Target, DUF2622 domain-containing protein: MASYTIRVELKDQTDRMRTELLFTMLDNGFSRSVVCERGFTYALPSNEFIYVGTEKIALLMNRIVMLISKFSDNPSVLVTRSDERCWSGLRVVHLE

Starting minibinder: MSEEEEEERLAELREILSELKRAARERKAKGRRVNRKKVRRYLRLFRRIFSFFEESSSNFKIAEKYAERFLRLYALLFQ

Computed backbone of the complex, before any changes:
Amino acid sequence: MASYTIRVELKDQTDRMRTELLFTMLDNGFSRSVVCERGFTYALPSNEFIYVGTEKIALLMNRIVMLISKFSDNPSVLVTRSDERCWSGLRVVHLE
Amino acid sequence: MSEEEEEERLAELREILSELKRAARERKAKGRRVNRKKVRRYLRLFRRIFSFFEESSSNFKIAEKYAERFLRLYALLFQ
Repeated sequence: MASYTIRVELKDQTDRMRTELLFTMLDNGFSRSVVCERGFTYALPSNEFIYVGTEKIALLMNRIVMLISKFSDNPSVLVTRSDERCWSGLRVVHLE
Repeated sequence: MSEEEEEERLAELREILSELKRAARERKAKGRRVNRKKVRRYLRLFRRIFSFFEESSSNFKIAEKYAERFLRLYALLFQ
């Protein structure tokens, strides 16, 4: 069980590609937020995601590239195993 | 796709968004866990309908605003 931070950069990103990225990542179990110790939820920066699971880092990276390649050529994908996260200036999100 | 067809699909997107908003209100009011399978079906249906809009269409901007609202709420419910 490990936690990963994923950064994505799409070549010549359009509004459709940005929306497709979100659909794809969220449908495949990736998260767009972090929760602090007090239970508040914060939105990650643009094109950043979190994966928590047992998939090995190289396989996880390959799967993300495969998923994104359906709508974006040669995407830039960086997967980092995260031992600890700290943040500032992220937007708090609420259920409304 | 004709303008009439686009308006029908926009109405479908609004209805799916309304269903997700209802699920979110139930979670907030009752503390119940959302039905993850049902909510994922909403995402997939929304995505399929959204895919019919051409990026050059004026209605694409409207559909994109609905998608943004849907995705923000979905991400919060699925964390």

All structures and changes in binding described here are computed predictions, not measurements.

## Mutant 1

What does lysine in place of the binder's Leu76 do?

Prediction: The modelled interaction gets weaker. On helix 3, leucine rests against target Thr41, His94 and Leu95. Lysine keeps only Leu95 of these and hydrogen-bonds to the target's Val93 backbone. A charge may suit this partly nonpolar patch poorly.

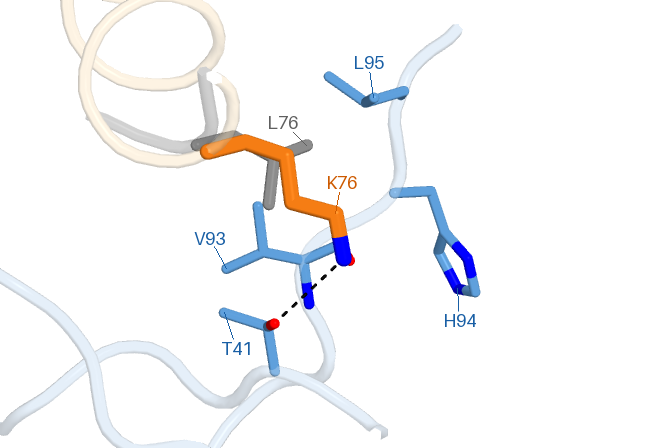
Lysine (orange) in place of Leu76 (gray), with target Thr41, Val93, His94 and Leu95 (blue). Only one of the repeated predictions is pictured each time, with dashes for its possible hydrogen bonds; a bond that most other predictions lack is treated as absent in the text.

## Mutant 2

How does leucine in place of Tyr74, on helix 3, fare?

Prediction: It is predicted to diminish binding. Either side chain touches target Leu26, but binder Leu71 and Ala75 lose that contact, suggesting that a ring supports the neighboring packing.

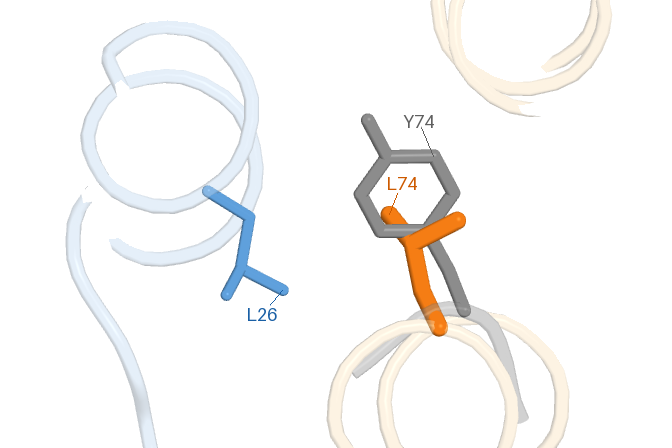
Leucine in place of Tyr74, beside target Leu26.

## Mutant 3

What follows from histidine in place of Leu43 and glutamine in place of Arg47?

Prediction: The pair is computed to be highly unfavorable. In the parent sequence, these helix 2 residues cover target Phe23, Thr24 and Asp27, and the arginine pairs with target Glu20. The mutant cannot be placed reliably, so its contacts are unknown.

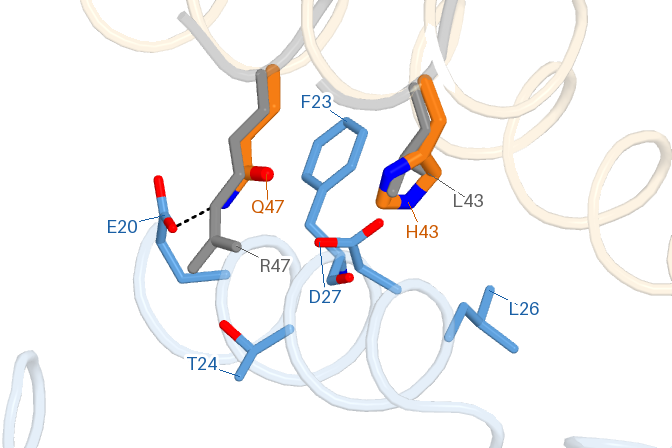
Histidine and glutamine in place of Leu43 and Arg47, near target Glu20, Phe23 and Asp27.

## Mutant 4

What about threonine in place of Ser51 and valine in place of Glu55?

Prediction: The modelled interaction gets much weaker. Originally, Ser51 on helix 2 grazes target Arg16, whose backbone hydrogen-bonds to Glu55 in the binder's loop. Valine's side chain cannot make that bond, but no dependable structure confirms this explanation.

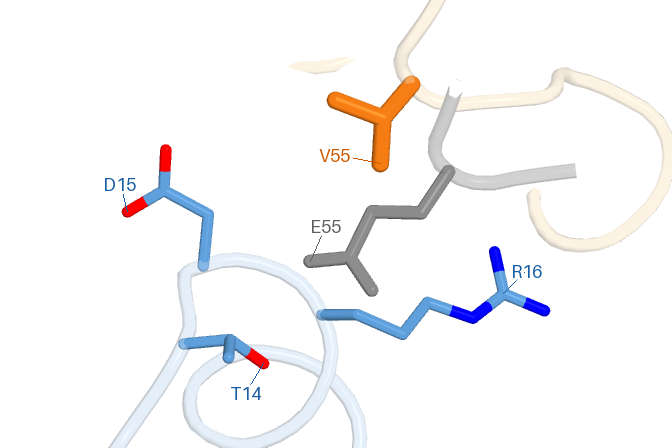
Valine in place of Glu55, near target Asp15 and Arg16.

## Mutant 5

What happens with valine in place of Ala24, tryptophan in place of Phe60 and phenylalanine in place of Tyr74?

Prediction: Computed binding is about unchanged, and the parent sequence stays. Both new rings retain their predecessors' partners. Valine on helix 1 reaches target Leu95, perhaps offsetting losses such as binder Arg40's salt bridge.

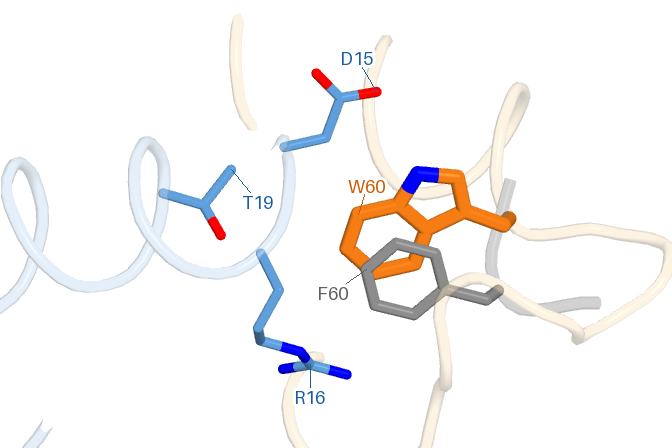
Tryptophan in place of Phe60, near target Asp15 and Arg16.

## Mutant 6

How do leucine in place of Phe50, phenylalanine in place of Tyr74 and tyrosine in place of Leu77 fare?

Prediction: Together they are predicted to impair binding. Position 50 keeps target Thr19 but loses Phe23, position 77 releases target Leu95, and position 74 still meets target Leu26. Either loss of nonpolar packing could contribute.

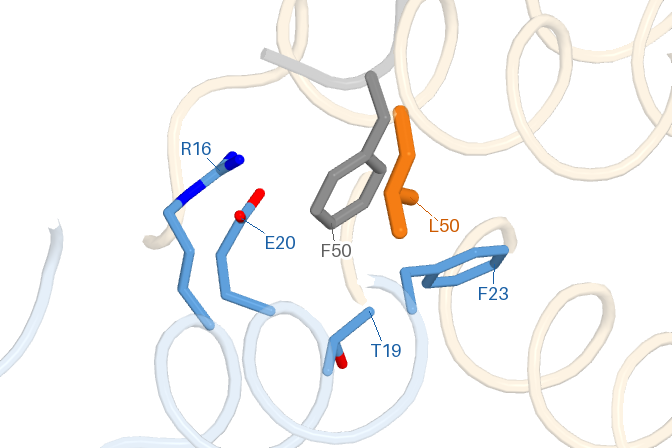
Leucine in place of Phe50, near target Thr19 and Phe23.

## Mutant 7

What comes of isoleucine in place of Phe50 and phenylalanine in place of both Leu76 and Gln79?

Prediction: The modelled interaction weakens. Isoleucine only skims target Thr19 and Phe23, which the ring covered. Binder Phe76 retains just target Leu95, while Phe79 trades a hydrogen bond to target Ser33 for packing around target Leu26.

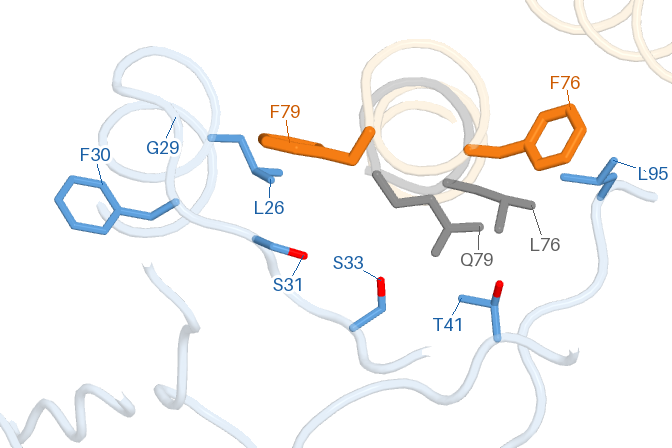
Phenylalanines in place of Leu76 and Gln79, near target Leu26, Ser33 and Leu95.

## Mutant 8

What do leucine in place of Lys28 and tyrosine in place of Ser51 do?

Prediction: They are computed to be unfavorable. Two marginal positions gain partners, leucine meeting target Leu95 and tyrosine hydrogen-bonding to target Glu20. However, binder Ala75, Leu76 and Leu77 all shed contacts, which may outweigh those gains.

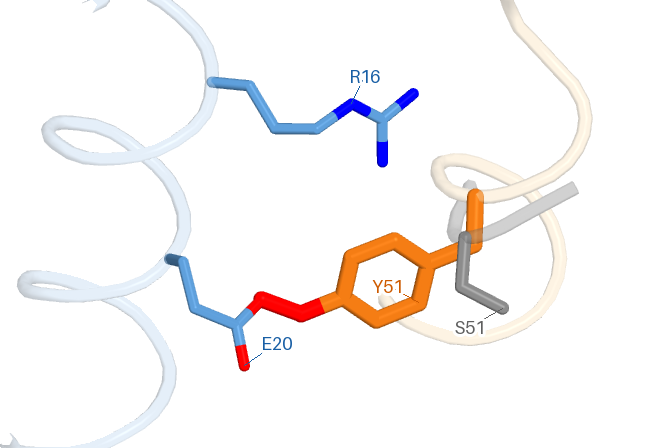
Tyrosine in place of Ser51, near target Arg16 and Glu20.

## Mutant 9

What about glutamate in place of Arg44, tyrosine in place of Phe60 and methionine in place of Leu73?

Prediction: This set is predicted to diminish binding. Reversing the charge removes a salt bridge to target Asp27. Tyrosine exchanges packing against target Asp15 and Arg16 for a hydrogen bond to the latter's backbone, and position 73 remains peripheral.

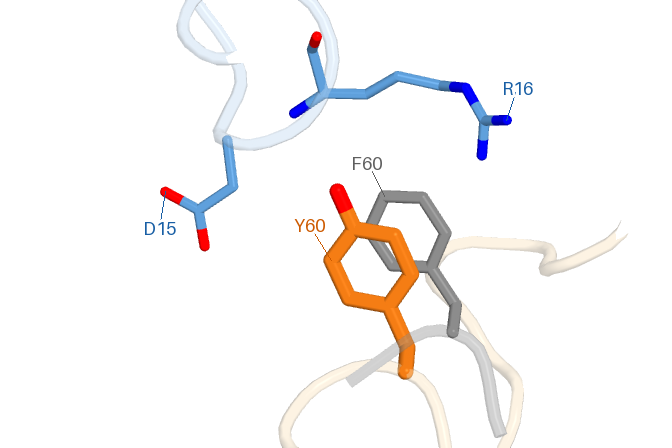
Tyrosine in place of Phe60, near target Asp15 and Arg16.

## Mutant 10

What results from phenylalanine in place of Ala24, histidine in place of Arg40 and aspartate in place of Arg44?

Prediction: The modelled interaction gets far weaker. Both arginines' salt bridges to target Asp27 disappear, plausibly the main cost. Phenylalanine reaches target Leu95, but binder Leu76 and Leu77 lose it.

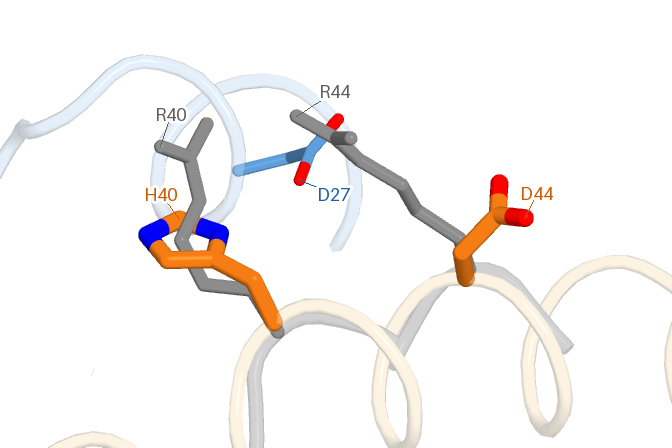
Histidine and aspartate in place of Arg40 and Arg44, beside target Asp27.

## Mutant 11

How do tyrosine in place of Arg27, glutamine in place of Lys28 and glycine in place of Leu76 fare?

Prediction: Computed binding hardly changes, and none is kept. Glycine gives up leucine's packing, but binder Tyr27, Gln28 and Leu73 all lie against target Leu95, possibly compensating.

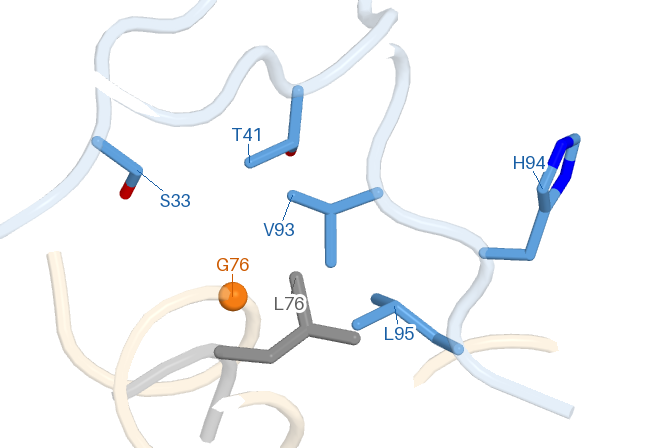
Glycine in place of Leu76, near target Thr41, His94 and Leu95.

## Mutant 12

What happens with glutamate in place of Arg25 and tyrosine in place of Glu54?

Prediction: The pair is predicted to boost binding, and both enter the parent sequence. In the loop, where Glu54 only brushed target Arg16, tyrosine lies against it and hydrogen-bonds to target Glu20. Position 25 on helix 1 newly contacts target Leu95. Either replacement could be responsible.

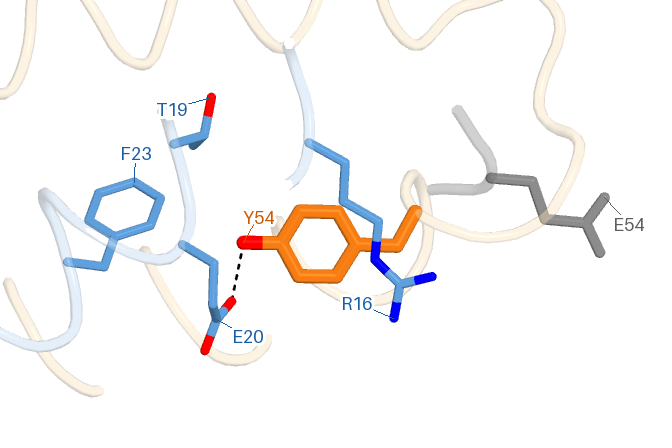
Tyrosine in place of Glu54, near target Arg16 and Glu20, with the old binder overlaid on the new pose.

## Mutant 13

What follows from glutamine in place of Leu43, tyrosine in place of Phe60 and threonine in place of Glu64?

Prediction: They are predicted to impair binding severely. In the parent sequence, Leu43 covers target Phe23, Leu26 and Asp27, Phe60 touches target Asp15, and Glu64 pairs with target Arg18. The mutant's placement is too uncertain to show what survives.

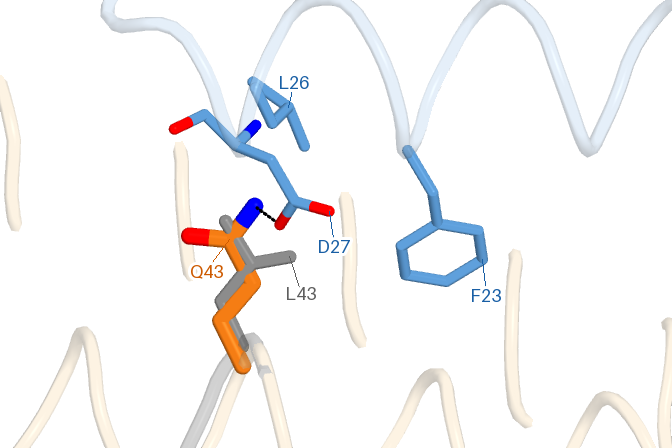
Glutamine in place of Leu43, near target Phe23, Leu26 and Asp27.

## Mutant 14

And glutamine in place of Leu43 with aspartate in place of Glu64?

Prediction: The modelled interaction again gets much weaker, with no trustworthy structure. Position 64 keeps its charge this time, casting suspicion on polar glutamine beside target Phe23 and Leu26, although the shorter acid may also matter.

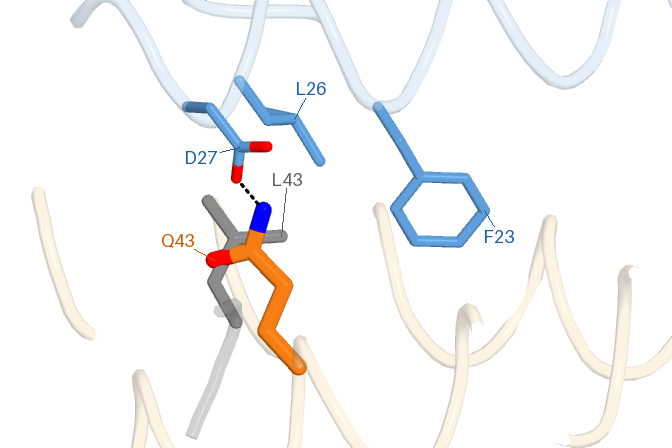
Glutamine in place of Leu43, beside target Phe23, Leu26 and Asp27.

## Mutant 15

What does glutamate in place of Leu71 do?

Prediction: The modelled interaction gets stronger, and the replacement is carried forward. On helix 3, leucine touches target Leu22 and Leu26. Glutamate keeps the former and forms a salt bridge with target Arg32. That charge pairing probably repays the lost packing.

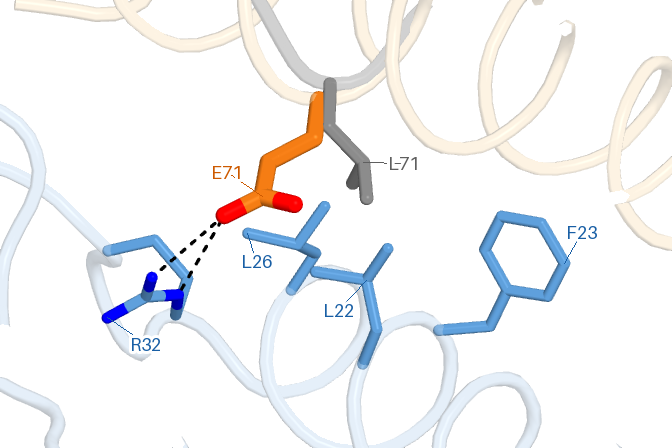
Glutamate in place of Leu71, near target Leu22, Leu26 and Arg32.

## Mutant 16

What about glutamate in place of Tyr54, leucine in place of Glu64 and aspartate in place of Arg72?

Prediction: The combination is predicted to improve binding and becomes the parent sequence. Leucine forfeits a salt bridge to target Arg18 but removes a like charge beside target Asp15. Aspartate pairs with target Arg91, which arginine could not do. Restoring Glu54 loses the bond to target Glu20, while binder Phe53 and Glu55 gain hydrogen bonds to target Arg16. Better charge matching may explain the gain, though no replacement is tested alone.

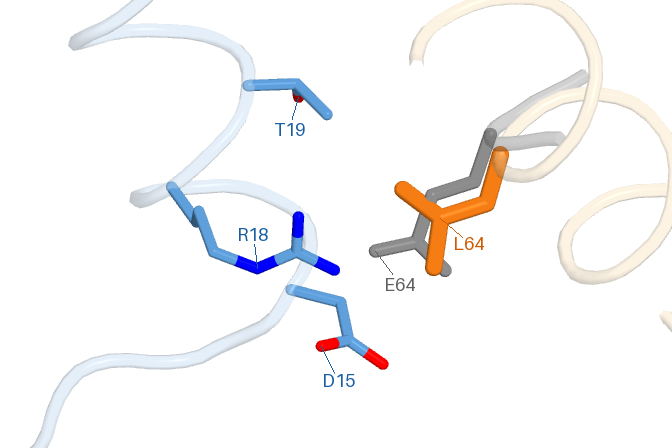
Leucine in place of Glu64, near target Asp15 and Arg18.

## Mutant 17

How do methionine in place of Ala75 and serine in place of Gln79 fare?

Prediction: They are computed to be roughly neutral and are not kept. Methionine reaches beyond alanine to target Arg32, Ser33, Ala43 and Val93, while serine swaps target Val35 for a hydrogen bond to Thr41. The contacts do not explain the lack of gain.

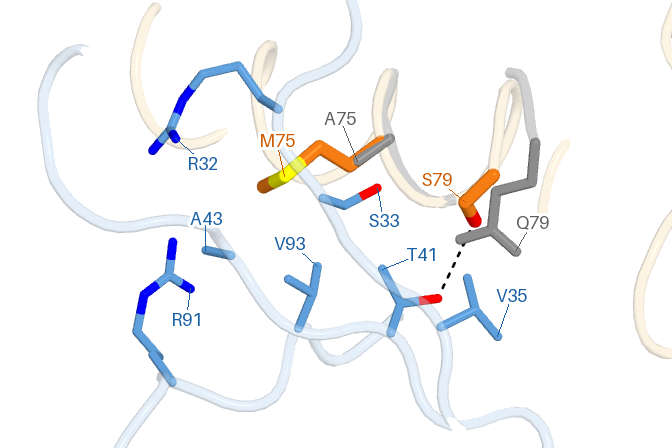
Methionine and serine in place of Ala75 and Gln79, near target Arg32, Ser33 and Thr41.

## Mutant 18

What does serine in place of Gln79 do alone?

Prediction: Modelled binding stays about level, so the parent sequence stands. The shorter terminal residue largely withdraws from target Val35, suggesting that this contact contributes little.

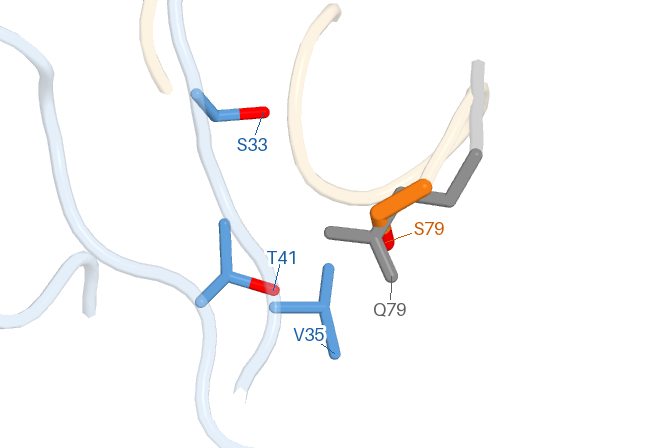
Serine in place of Gln79, near target Val35 and Thr41.

## Mutant 19

What comes of phenylalanine in place of Tyr74 and asparagine in place of Gln79?

Prediction: Little change in binding is expected, and neither is kept. The ring still meets target Leu26, so the hydroxyl seems dispensable. Asparagine retains target Val35 and hydrogen-bonds to Thr41 without evident benefit.

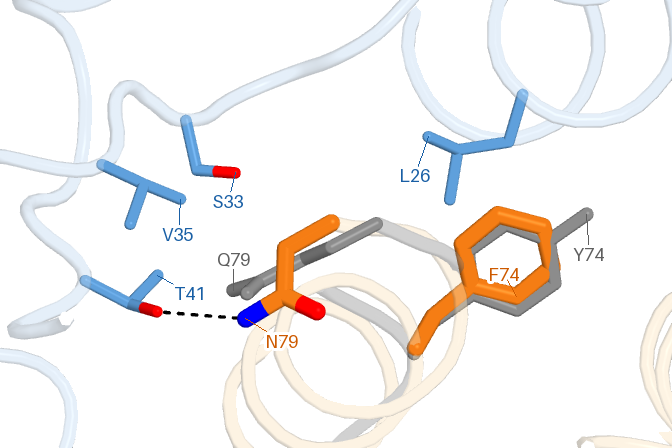
Phenylalanine and asparagine in place of Tyr74 and Gln79, near target Leu26, Val35 and Thr41.

## What the target favors

The best design, predicted to bind far better than the start, is mutant 16, carrying Glu25, Leu64, Glu71 and Asp72: MSEEEEEERLAELREILSELKRAAEERKAKGRRVNRKKVRRYLRLFRRIFSFFEESSSNFKIALKYAERFEDLYALLFQ

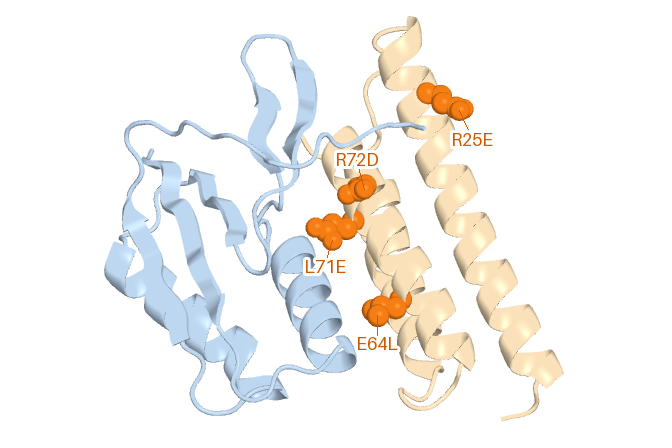
The final complex, with the target pale blue, the binder pale orange and changed side chains as orange spheres.

On helix 2, the predictions favor nonpolar Leu43, Phe46 and Phe50 around target Phe23, with arginines at 40 and 44 facing target Asp27 and at 47 facing target Glu20. On helix 3, they favor an acid at 71 for target Arg32 and an aromatic ring at 74 for target Leu26. Combined replacements also support leucine at 64 beside target Asp15, an acid at 72 for target Arg91, and keeping the loop's Glu55.

Position 79 tolerates smaller polar residues. The predictions disfavor leucine at 74 and lysine at 76 and, judging only from combinations, polar residues at 43, aliphatic ones at 50 and acids at 44.